Mutating an antibody Fv against a Leptospiraceae transcriptional regulator

The starting design is an antibody Fv that sits against a mostly helical surface of a winged helix-turn-helix transcriptional regulator from a Leptospiraceae bacterium. All structures and binding effects here are computed, not measured.

Target: MRPKRTDLSEGELDEVFHALADGTRRKMLQMMAAGPCRVGDFTEQFSITAPAISRHLRVLERSGLIRRTVTGRNHQISLRPNALLGIDQWLRQYSAFWEGNLDSLEKYVLKKKNTRK

Starting design: VH: QVQLVQSGGGVVQPRRSLRLSCAASGFTLSRSSMHWVRQAPGKGLEWVAVILIVIDFKYYADSVKGRFTVSRDNSKNTLYLQMNSLRAEDTSVYYCARAFYTTSDSEDYFDALDTWGQGTLVTVSS VL: QPVLTQPPSASGSPGQRVTISCSGSSSNTGILGVNWYQQLPGTAPKLLIYSNNKRPSGVPDRFSGSKSGTSASLAISGLQSEDEAVYYCAAPPGENGLSGVFGGGTKLTVL

Numbering is sequential along each chain. H: and L: mark the binder's heavy and light chains, and target residues have no prefix.

CDR-H2 lays a hydrophobic stretch across the helices, with H:I53 and H:V54 near D88 and L91, H:I55 against L20 and R26, and H:F57 among L29, Q30, A33, L79 and L84. Nearby, H:S33 hydrogen-bonds to D88, H:D111 forms a salt bridge with R92, and L:L98 rests against P81 and L85.

The mutation H:F57L is expected to weaken binding. Leucine still meets L29, Q30 and A33 but loses L79 and L84, and the pose shifts. H:I55 picks up L29 and H:Y59 picks up L79, while H:K65 leaves A34. The smaller side chain apparently cannot span the patch that the ring covers, so the start remains the running best.

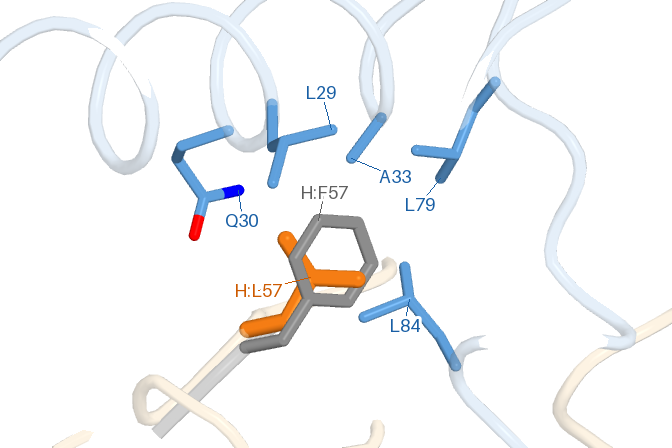
H:F57L with L29, Q30, A33, L79 and L84, showing the old side chain in gray, the new in orange and target residues in blue. Throughout, dashed lines are the polar contacts of just the one model drawn; a bond that most other predictions lack is treated as absent in the text.

Following H:F57T, predicted binding is greatly reduced, and the variant cannot be placed reliably on the target. Threonine is short and partly polar, probably a poor substitute for a ring lying among leucines.

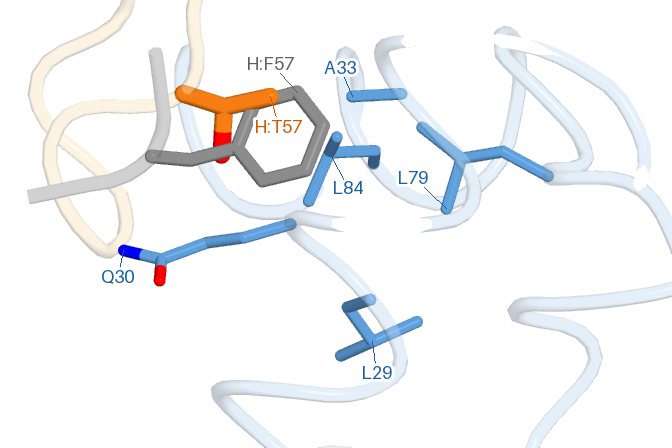
H:F57T with target residues L29, Q30, A33, L79 and L84.

With H:S33T, H:D56G and L:E95L, the binding outlook is strongly negative. In the running best, H:S33 bonds to D88, while H:D56 only brushes Q30 and L:E95 grazes N82. No dependable pose emerges, and the three effects cannot be separated.

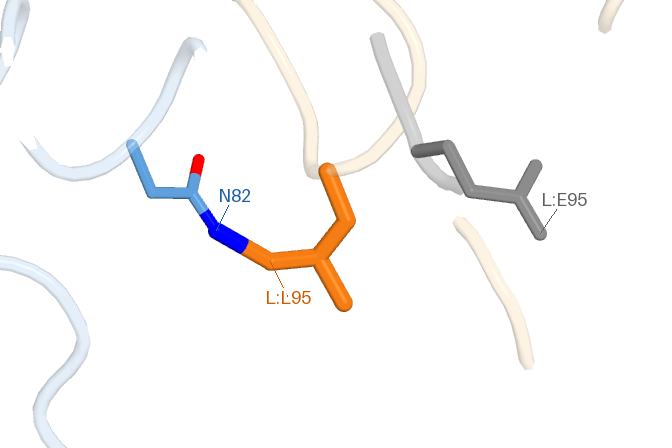
L:E95L beside target residue N82.

For H:T102Y, H:E107S and L:G97P, the model expects binding to rise. The pose shifts, and the proline settles against N82 and L85, where glycine only skimmed P81 and L85. H:Y102 loses its predecessor's faint contact with R92 and Q93, and H:S107 lightly meets R5, L85 and Q89 instead of R2. Proline may add nonpolar surface and stiffen CDR-L3, though its share is not isolated. All three mutations enter the running best.

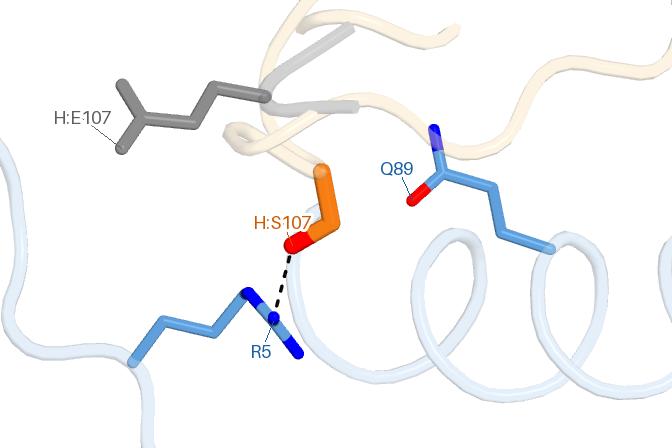
H:E107S with target residues R5 and Q89, the old binder laid onto the new pose.

H:F57G is expected to weaken binding severely. Glycine removes the whole side chain from the patch around L29, L79 and L84, and the placement becomes uncertain. Together with leucine and threonine, this suggests a need for hydrophobic bulk here.

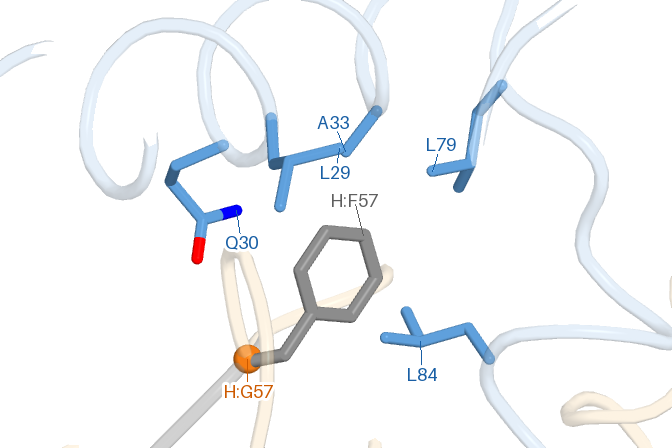
H:F57G laid onto the earlier pose, with target residues L29, Q30, A33, L79 and L84.

After H:D56E, H:S106G and L:E95R, computed binding drops sharply, leaving no trustworthy pose. H:D56 and L:E95 make only glancing contact with Q30 and N82 beforehand, and H:S106 has no stable partner, so the contacts do not explain the loss.

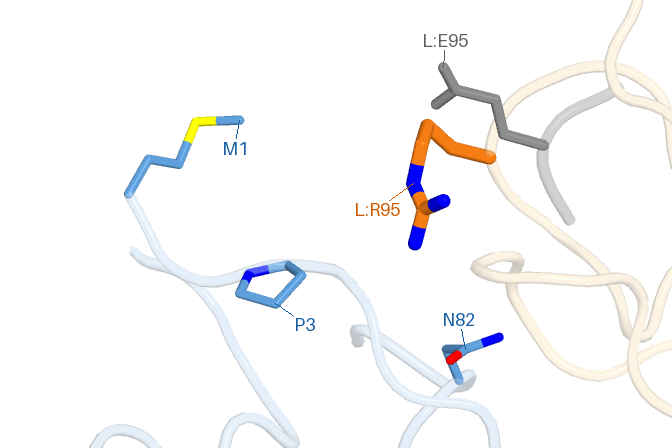
L:E95R with target residues M1, P3 and N82.

The binding forecast for H:S33A with H:D108L is positive. Alanine gives up hydrogen bonds to D88 and R92. Leucine trades a salt bridge to R2 and a hydrogen bond to N82 for packing against P3, N82 and L85, plus a main-chain bond with P3. H:D105 and H:S106 also gain backbone bonds to R5. A closer fit to the target's N-terminal loop plausibly outweighs the polar losses, and both mutations are carried forward.

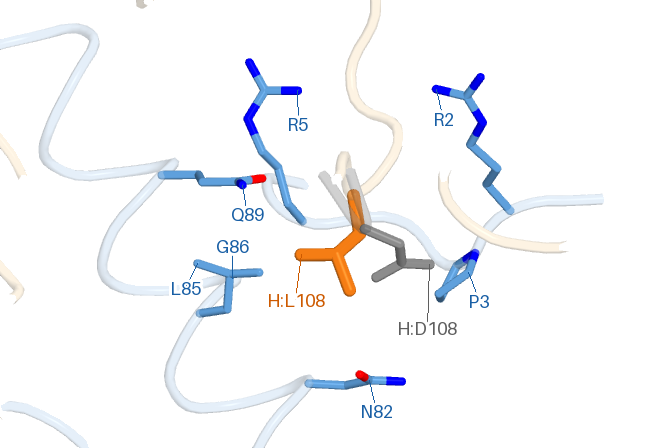
H:D108L with target residues R2, P3, R5, N82, L85, G86 and Q89.

For H:R31L, H:L52N and H:T103F, the model expects binding to fall steeply. The original residues lie against S95, against L84 and D88, and loosely beside R5, respectively. The variant finds no convincing placement. A polar asparagine next to L84 could be costly, but either of the other mutations could also be responsible.

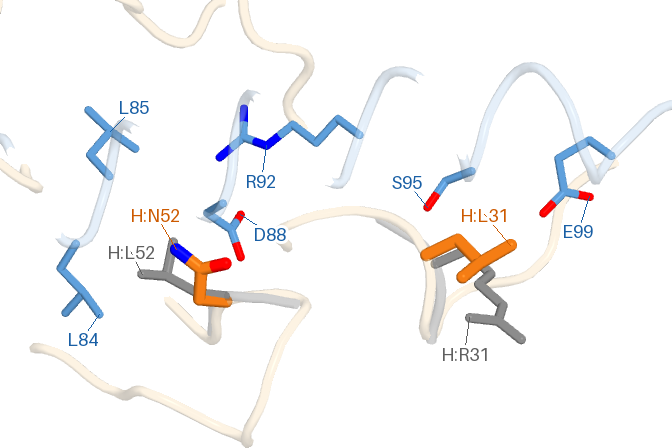
H:L52N and H:R31L laid onto the earlier pose, with target residues L84, L85, D88, R92, S95 and E99.

H:I55G is predicted to make binding much weaker. Isoleucine covers L20, R26 and L29, and without it the complex is poorly defined. Glycine probably both uncovers that surface and loosens CDR-H2.

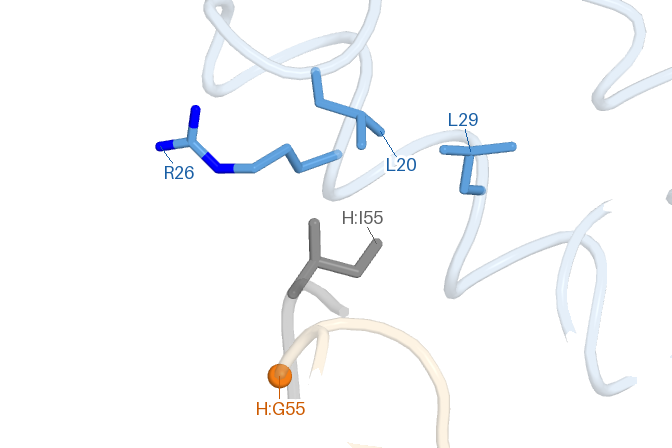
H:I55G laid onto the earlier pose, with target residues L20, R26 and L29.

Following L:G100K, modelled binding is enhanced. Neither glycine nor lysine holds a steady contact with the target, so the effect looks indirect. Elsewhere, H:R31 gains a salt bridge to E99 and a backbone bond to R92, and H:I53 regains L91, while H:T28 loses its bonds to E99 and H:V54 its packing against D88. The lysine joins the running best.

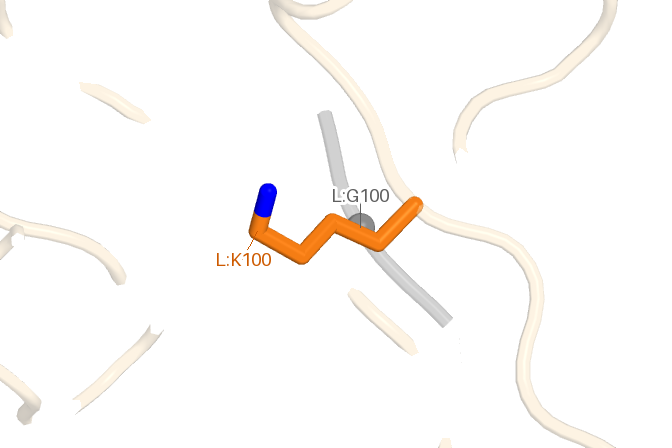
L:G100K, with no target residue close enough to be drawn.

With H:Y101G and H:S107K, the predicted outlook is decidedly poor. The tyrosine lies along L85, D88, Q89 and R92 and hydrogen-bonds to D88, whereas glycine, in a shifted pose, merely grazes N101. H:K107 meets R5 rather than K4, bringing like charges together, and the salt bridge from H:R31 to E99 disappears. Both the missing ring and the repulsion may contribute.

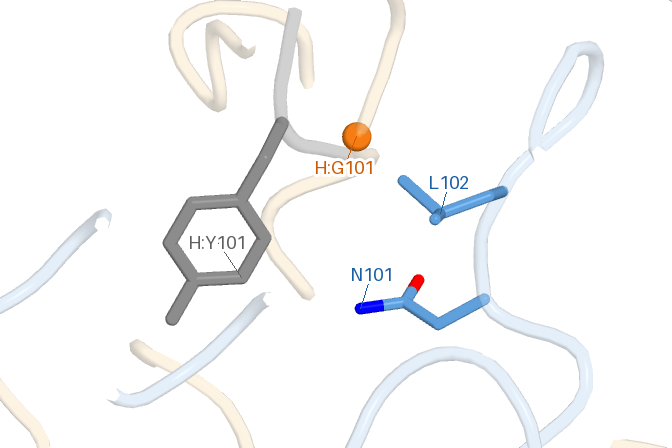
H:Y101G with target residues N101 and L102, the old binder laid onto the new pose.

For H:K58Y, H:S106Y and L:P97N, the model expects a large fall in binding. Locally, little looks amiss: H:Y58 keeps the backbone bond to Q30 and adds packing, H:Y106 brushes K4, and L:N97 leaves P81 but hydrogen-bonds to N82. However, H:V54 loses L84, H:I55 loses L29 and L:N96 loses P81. The new polar bonds apparently do not repay the lost packing.

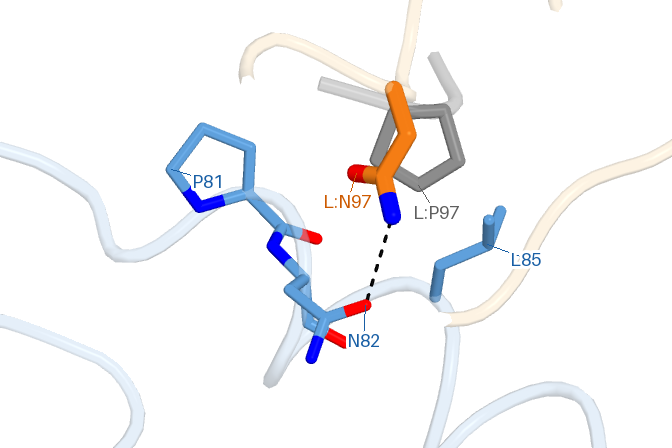
L:P97N with target residues P81, N82 and L85.

H:R31E with L:P97K is expected to weaken binding greatly, and no reliable pose results. Glutamate would put a negative charge where arginine pairs with E99, and lysine would replace a compact ring against P81, N82 and L85 with a flexible, charged chain. Either could account for the loss.

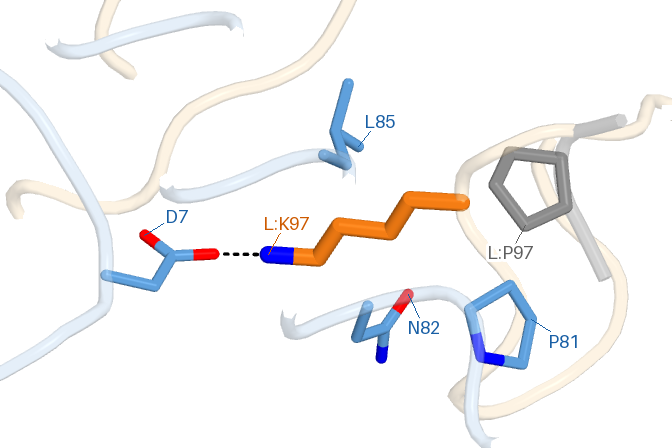
L:P97K with target residues D7, P81, N82 and L85.

After H:I53H, H:V54W and H:F57I, predicted binding is much reduced, and the binder's position is unresolved. The original residues fit along the helix from L84 to R92 and across to L29. Histidine adds polarity, tryptophan may crowd the valine's site, and isoleucine lacks the ring's reach, but their individual costs are unknown.

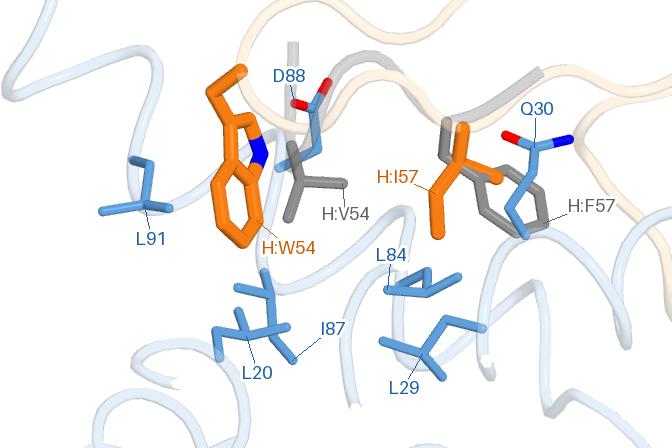
H:V54W and H:F57I with target residues L20, L29, Q30, L84, I87, D88 and L91.

The best design overall carries H:S33A, H:T102Y, H:E107S, H:D108L, L:G97P and L:G100K. It is predicted to bind far better than the start, with a confidently modelled interface.

Final design: VH: QVQLVQSGGGVVQPRRSLRLSCAASGFTLSRSAMHWVRQAPGKGLEWVAVILIVIDFKYYADSVKGRFTVSRDNSKNTLYLQMNSLRAEDTSVYYCARAFYYTSDSSLYFDALDTWGQGTLVTVSS VL: QPVLTQPPSASGSPGQRVTISCSGSSSNTGILGVNWYQQLPGTAPKLLIYSNNKRPSGVPDRFSGSKSGTSASLAISGLQSEDEAVYYCAAPPGENPLSKVFGGGTKLTVL

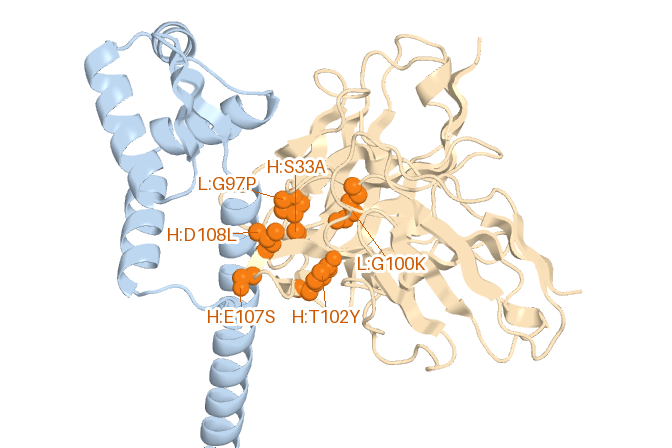
The final complex, with the target in pale blue, the binder in pale orange and side chains that differ from the start as orange spheres.

For this target, the predictions favor a hydrophobic CDR-H2 spread across the helices. The clearest preferences, seen through single mutations, are a large aromatic ring at H:F57 and aliphatic bulk at H:I55. Combined mutations suggest, less firmly, keeping H:L52, H:I53 and H:V54 aliphatic, with the last two bonding through the backbone to D88.

Around that core, the favored design has the ring of H:Y101 along the helix bearing D88, a positive H:R31 facing E99, and nonpolar H:L108 and L:P97 near N82, while L:K100 seems to help indirectly. The predictions argue against shrinking the core side chains, placing like charges beside R5 or E99, and trading snug nonpolar packing for extra hydrogen bonds.